# A minibinder for very short patch repair endonuclease

The target is bacterial very short patch repair endonuclease.

Target sequence: MTFSRTSAIMRANRAKDTGPEIALRRALHARGLRFRLNVRNLPGSPDLVFPRHHCVIFVHGCYWHHHKGCKRATIPETNRSFWISKFEANRVRDERTISDLRFIGWRVGVVWECSLKSDIVDDVALFIRSGAKPTREWPAKKLITYSTVRDDRDEI

Starting binder: QDLEDNRDMLIISASAVAAEVREAMRDGEAEIKHIERAVKALKKAAKYAEKVLRNAEEREEEQ

Here is the predicted structure of the unmutated complex.
Amino acid sequence: MTFSRTSAIMRANRAKDTGPEIALRRALHARGLRFRLNVRNLPGSPDLVFPRHHCVIFVHGCYWHHHKGCKRATIPETNRSFWISKFEANRVRDERTISDLRFIGWRVGVVWECSLKSDIVDDVALFIRSGAKPTREWPAKKLITYSTVRDDRDEI
Amino acid sequence: QDLEDNRDMLIISASAVAAEVREAMRDGEAEIKHIERAVKALKKAAKYAEKVLRNAEEREEEQ
Repeated sequence: MTFSRTSAIMRANRAKDTGPEIALRRALHARGLRFRLNVRNLPGSPDLVFPRHHCVIFVHGCYWHHHKGCKRATIPETNRSFWISKFEANRVRDERTISDLRFIGWRVGVVWECSLKSDIVDDVALFIRSGAKPTREWPAKKLITYSTVRDDRDEI
Repeated sequence: QDLEDNRDMLIISASAVAAEVREAMRDGEAEIKHIERAVKALKKAAKYAEKVLRNAEEREEEQ
């Protein structure tokens, strides 16, 4: 392992580790970005904390955080109303976490697990270093356009 | 272990104070748990600030 100090940090967070998540961490570290893991005293206990850039990154599981529009964000049929309420509470909590971090001066990136297979590392690194945007999400949220509103009527 | 590590922990600890104060004052009445957490975070931030100060003083003495 090429990350003696970073290895101790990454080992402390192993309960959440996936192969793609570890690959993201290694790639960011290889680009000279230093981060802390297992920081539980910031709102939402962010997965990666970059103190020098005043930036945090969350790596969200698409099922548990119910990634809108994602194939991985299914709802169990058994006890369905319980799960709908739980996922809604998770989304509200996630939004509040981002707001709280922003209020105390942190920039927030959200990496959805479905994006971990894509080549996002340089874009994530740019977000961390740049300081230009207060938040980012991978994949990017869809924007609403007027053309989207009209095209379904012709196909009926 | 060094100046950079202590600076990182200072930044995180100071941010934790801000987070707990925000929670304690969110509804107009302080909740004791958030005040207790804020006190703990303040103590930690002071400790790391002293370490950063000592590291800086040591560097000046070596020059």

All structures and changes in binding described here were computed, not measured.

## The middle of the first helix

The first candidate carried three mutations in the binder's first helix: D5→N, I11→K and A16→V. D5 had formed a salt bridge with target R36, I11 had rested on target P51 and W106, and A16 on target N41. Predicted affinity fell sharply, and no reliable complex emerged. A charged lysine may have suited the nonpolar P51 and W106 surface poorly.

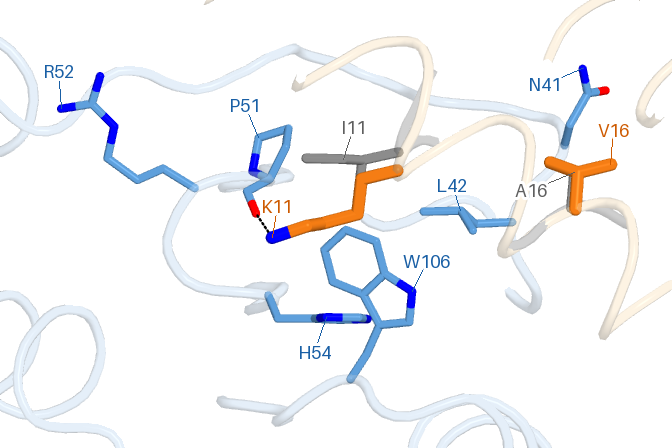
I11→K and A16→V near target N41, P51 and W106, with old side chains gray, new ones orange and target residues blue. Throughout, dashed lines are the polar contacts of just the one model drawn; some don't hold up in repeat predictions, and the text doesn't count them.

The starting design remained the template, the best so far, for I12→S and R22→M. I12 had nestled among target R36, V39, V49 and P51, while R22 had paired with target D100 and lain against F103. Predicted affinity again dropped steeply, with the binder's placement uncertain. Losing both a hydrophobic anchor and a salt bridge was a plausible cause.

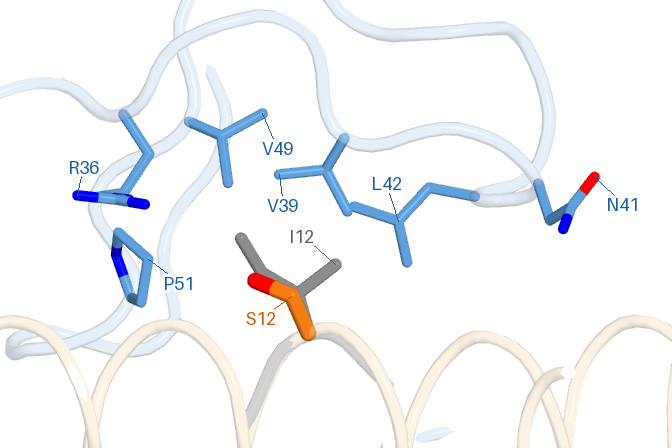
I12→S beside target R36, V39, V49 and P51.

Next came I11→T and E23→I. I11 had contacted target P51 and W106; E23 had bridged to target R96 but sat near the like-charged D100. Predicted affinity rose, and this candidate became the template. T11 kept both contacts, while I23 only grazed D100. Removing repulsion may have outweighed the lost salt bridge, although neither mutation was tested alone.

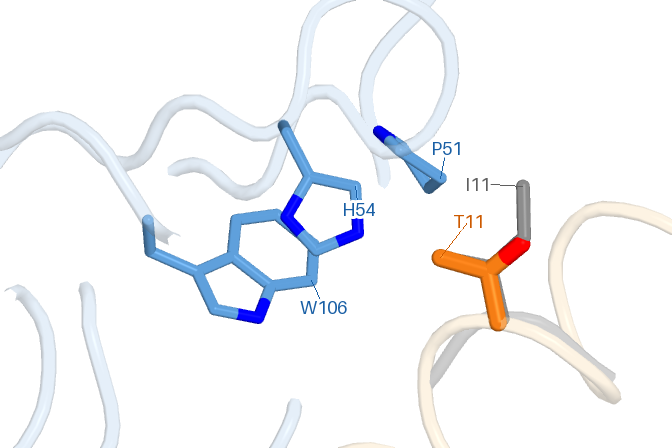
I11→T beside target P51, H54 and W106.

I12→V, A19→L and R22→I altered the residue in the target's V39, V49 and P51 patch, the alanine on target P43, and the arginine touching target S99, D100 and F103. Predicted affinity fell. V12 touched only L42 and P51, and I22 only F103, while L19 extended to D100, L101 and I104. The wider reach of L19 apparently could not offset the shorter anchor and missing polar bonds.

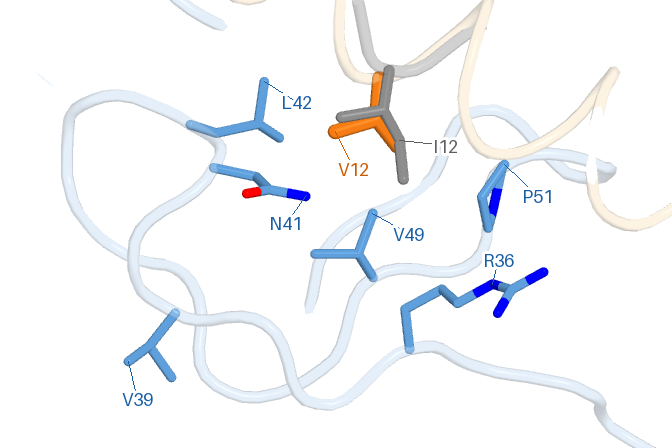
I12→V beside target V39, L42, V49 and P51.

Another candidate combined M9→Q, S15→A and R22→H. M9 had lacked a stable partner, S15 had hydrogen-bonded to target W106, and R22 had engaged target S99, D100 and F103. A rise in predicted affinity made this the new template. Q9 brushed R36, A15 lay against W106, and H22 hydrogen-bonded to D100 while still touching F103. Binder I12 also gained target L42, and I23 settled against D100, suggesting a closer overall fit.

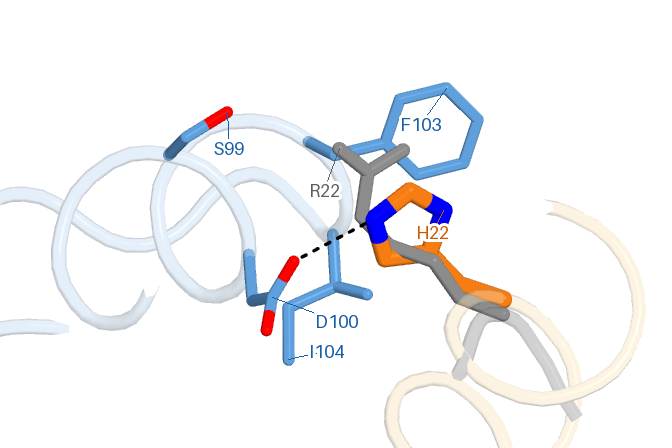
R22→H beside target S99, D100, F103 and I104.

## The W106 surface and its flanks

D5→E, T11→L and A15→G followed. D5 had bridged to target R34 and R36, T11 had touched target P51, H54 and W106, and A15 had rested on W106. The fall in predicted affinity was large. E5 touched R36 without a salt bridge, L11 retained only P51, and G15 merely skimmed L42, I104 and W106. Weaker cover of W106 probably mattered, and glycine also tends to destabilize helices.

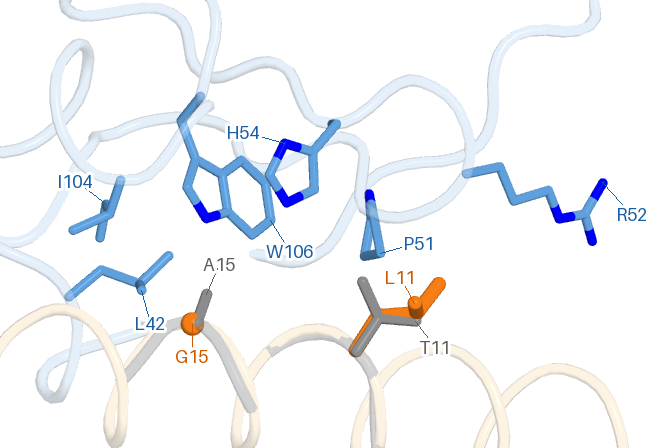
T11→L and A15→G near target P51, H54, I104 and W106.

A15→L, A16→V and A18→E enlarged the binder alanines facing target W106, N41 and I104, respectively. Predicted affinity plunged, and the complex could not be modelled with confidence. These small side chains probably let the helix approach closely, so added bulk could have held it away.

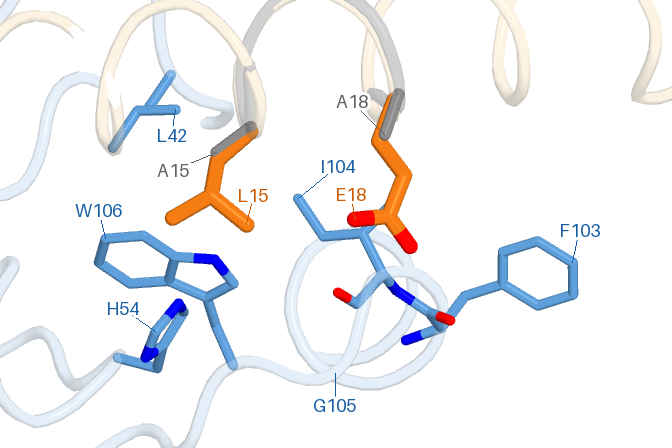
A15→L and A18→E laid onto the template's pose, near target I104 and W106.

Near the binder's N-terminus, E4→Q and D8→W replaced acids that had both paired with target R52; D8 had also bridged to target R36 and touched P51. Predicted affinity fell a long way. Q4 had no lasting contact, and W8 spread across R34, F35, R36 and P51. Aromatic contact seemed a poor substitute for charge pairing on this arginine-rich surface.

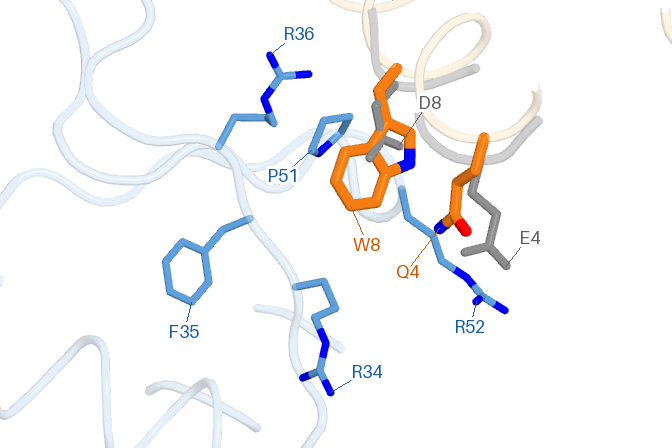
D8→W and E4→Q near target R34, R36, P51 and R52.

A15→L returned alongside A19→E and R26→E. The alanines had touched target W106 and P43, while R26, in the loop after the helix, had bridged to target D100 and lain against the like-charged R96. Predicted affinity dropped heavily, with no dependable binding geometry. L15 may have crowded the interface, and both glutamates could have been repelled by D100.

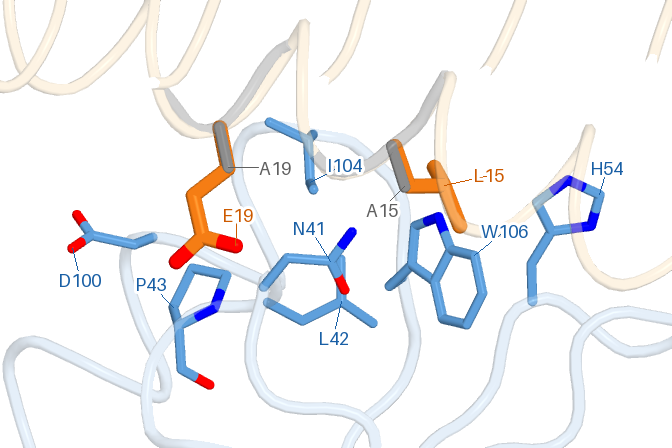
A15→L and A19→E laid onto the template's pose, near target P43, D100 and W106.

E4→S, D5→E and A15→Y changed the binder's partners for target R52, for R34 and R36, and for W106, respectively. A steep decline in predicted affinity followed, and the binder found no convincing position. Serine could not preserve the R52 salt bridge, and tyrosine was probably too large for the space beside W106.

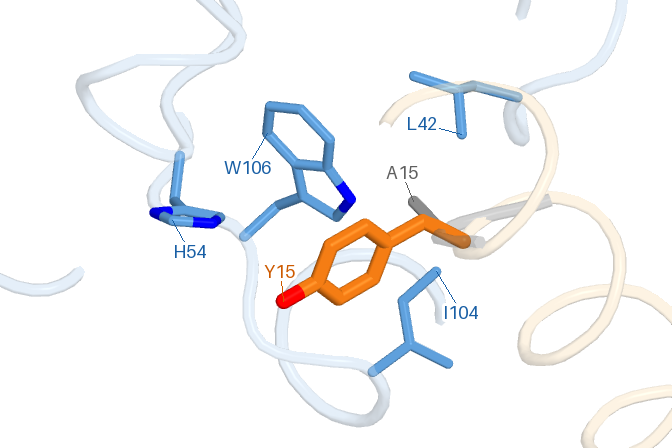
A15→Y beside target L42, H54, I104 and W106.

## Around D100 and F103

H22→Q and R26→H altered two partners of target D100. H22 had supplied a hydrogen bond and touched target F103, while R26 had supplied a salt bridge and touched target R96. Predicted affinity fell markedly, leaving the arrangement of the complex unclear. Glutamine lacks a ring to set against F103, and a shorter, mostly neutral histidine would probably replace arginine poorly.

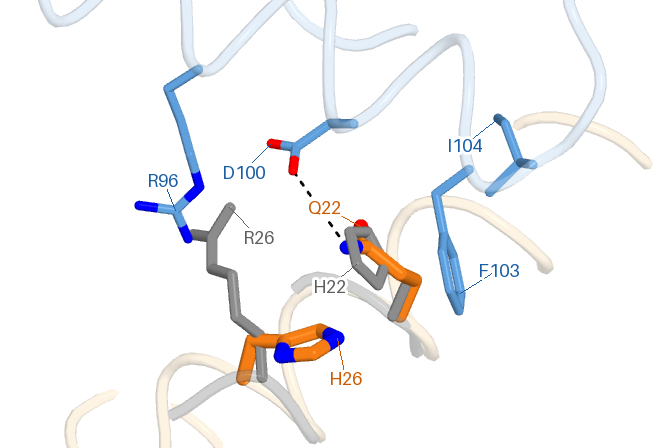
H22→Q and R26→H near target R96, D100 and F103.

D5→E, A15→I and R26→I were tried together. The old residues had bridged to target R34 and R36, rested on W106, and paired with D100, respectively. Predicted affinity was much lower, and no trustworthy complex was obtained. Branched bulk at position 15 and the missing charge at position 26 were both plausible causes.

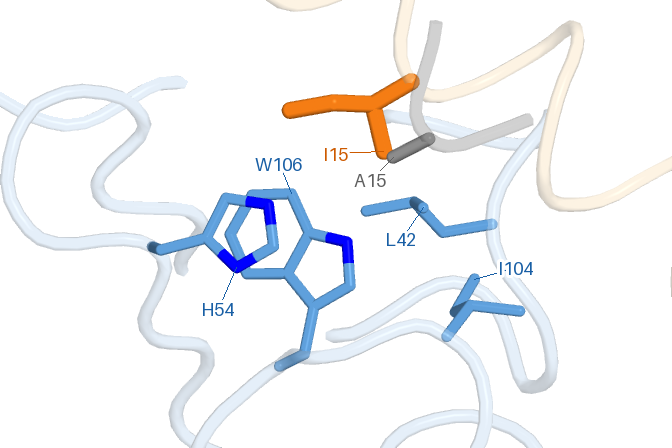
A15→I beside target L42, H54, I104 and W106.

D5→E was then paired with H22→Y, changing the acid near target R34 and R36 and the histidine on target D100 and F103. Predicted affinity declined. E5 touched R36 without either salt bridge, and Y22 touched D100 and F103 without the hydrogen bond. A ring alone may have been insufficient at position 22, though its effect could not be separated from that of E5.

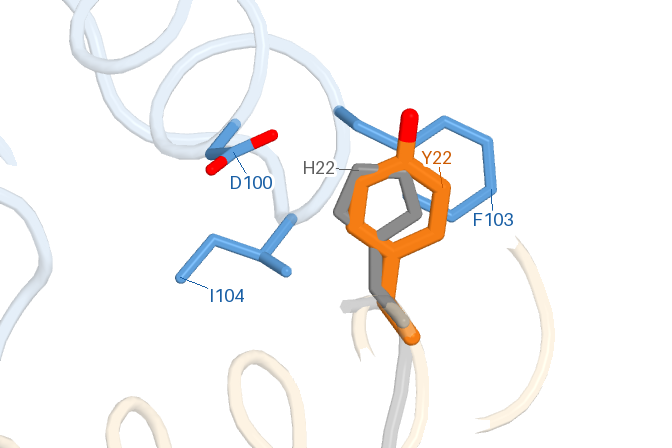
H22→Y beside target D100, F103 and I104.

## The V39 and V49 patch and the neighboring arginines

I12→Q, A16→W and H22→G replaced the isoleucine among target R36, V39, L42, V49 and P51, the alanine on target N41, and the histidine on target D100 and F103. Predicted affinity fell drastically, with no credible pose. A polar group in a hydrophobic patch, bulk against N41 and the loss of the histidine side chain could each have contributed.

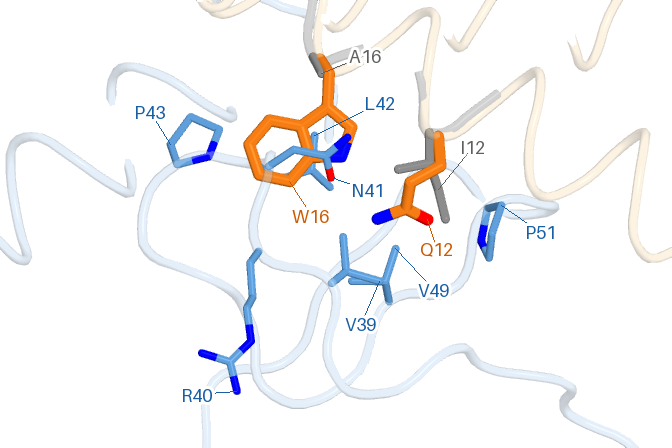
I12→Q and A16→W laid onto the template's pose, near target V39, N41, V49 and P51.

In the candidate with Q9→H, I12→F and A18→K, the outgoing residues had brushed target R36, filled the V39 and V49 patch, and touched I104, respectively. Predicted affinity suffered a large drop. H9 had no persistent partner, F12 kept the patch except L42, and K18 still touched I104. Elsewhere, binder D8 lost its bridge to R52, T11 lost P51 and I23 lost D100, suggesting that the larger side chains had shifted the helix.

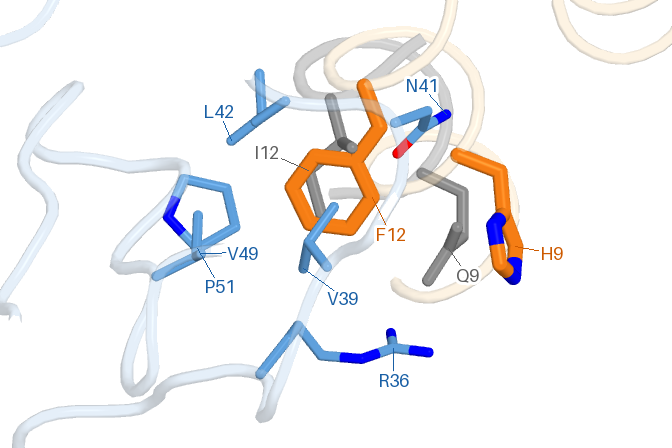
I12→F and Q9→H near target R36, V39, L42 and V49.

Q9→K and I12→M came with K44→H in the binder's second helix. Q9 and K44 had lightly touched target R36 and N41, respectively, while I12 had occupied the hydrophobic patch. Predicted affinity sank substantially. Neither K9 nor H44 held a contact, and M12 kept all of isoleucine's partners except L42. These modest changes did not explain so large a fall, though methionine's flexibility may have contributed.

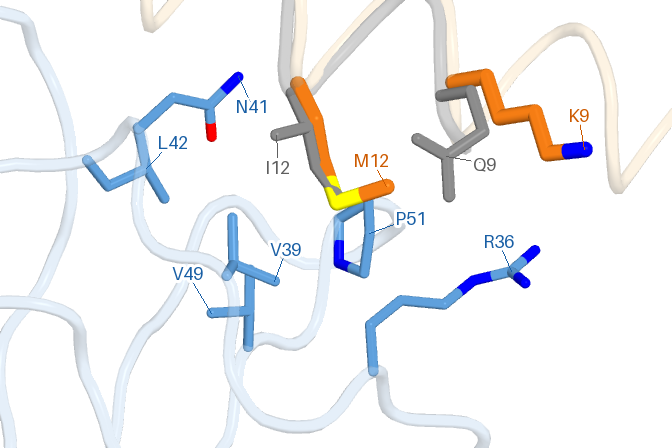
I12→M and Q9→K near target R36, V39, L42 and V49.

D8→Y and H22→N changed residues far apart on the helix. D8 had bridged to target R36 and R52 and touched P51, while H22 had engaged target D100 and F103. Predicted affinity fell steeply, and the binding mode was unresolved. As with tryptophan, an aromatic residue at position 8 removed a charge that the arginines probably favored; the smaller N22 may have added to the loss.

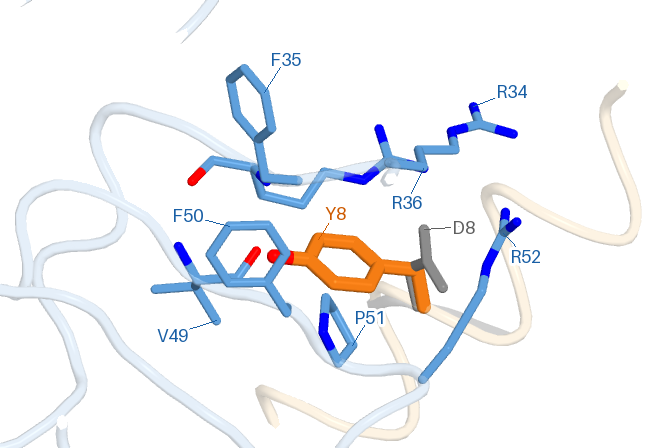
D8→Y laid onto the template's pose, near target R36, P51 and R52.

D5→Y, S13→H and M25→Y were introduced together. D5 had bridged to target R34 and R36, whereas S13 and M25 had made no sustained contact. This combination raised predicted affinity and became the template. Y5 only grazed R36, H13 hydrogen-bonded to target N41, and Y25 remained without a partner. The new hydrogen bond may have helped, although it was not isolated, and the salt bridges at position 5 appeared dispensable in this setting.

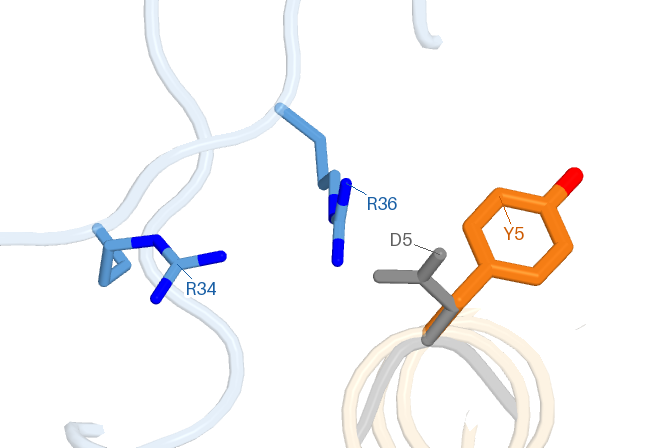
D5→Y beside target R34 and R36.

I12→M and A15→S changed the isoleucine among target R36, V39, V49 and P51 and the alanine on target W106. Predicted affinity fell considerably, so the template stayed. M12 kept the same partners, and S15 restored a hydrogen bond to W106, so the contacts did not explain the loss. Both candidates containing M12 had fared badly, hinting that shape mattered as well as hydrophobicity.

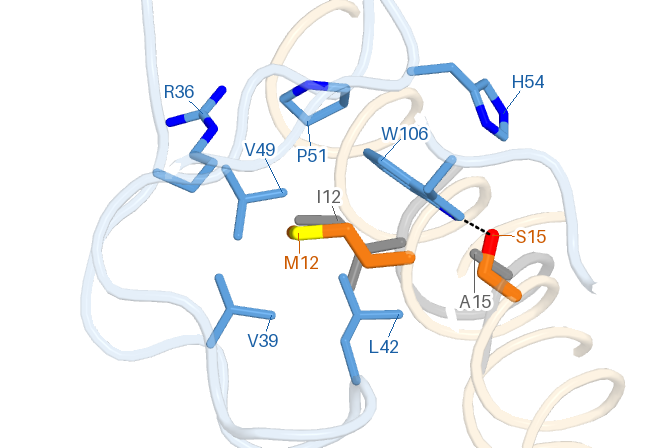
I12→M and A15→S near target V39, V49, P51 and W106.

## The whole interface

The best design carried D5→Y, M9→Q, I11→T, S13→H, S15→A, R22→H, E23→I and M25→Y. Its predicted affinity was far above that of the starting binder, and its interface was modelled with confidence.

Final binder: QDLEYNRDQLTIHAAAVAAEVHIAYRDGEAEIKHIERAVKALKKAAKYAEKVLRNAEEREEEQ

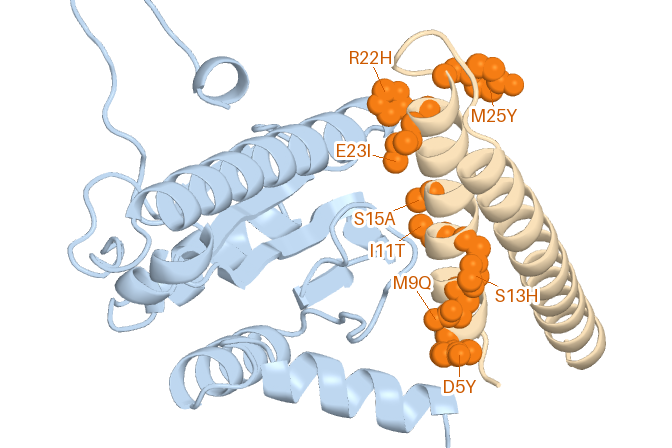
The final complex, with the target pale blue, the binder pale orange and side chains that differ from the start as orange spheres.

Because mutations always came in groups, the preference at each position remained an inference. Near the N-terminus, the predictions favored acidic binder residues E4 and D8 against target R52 and R36, while position 5 tolerated losing its charge. In the middle, they favored I12 against target V39, V49 and P51, with T11 covering P51, H54 and W106, and H13 hydrogen-bonding to N41. Alanines at binder positions 15, 16, 18 and 19 suited the close approach to target W106, N41, I104 and P43. At the far end, the favored arrangement set H22 against target D100 and F103, with an uncharged I23 and a positive R26 beside D100.

The predictions argued against replacing I12, placing aromatic residues at position 8, putting bulk or glycine at position 15, enlarging the neighboring alanines, and giving up the polar bonds to target D100 or crowding it with acids.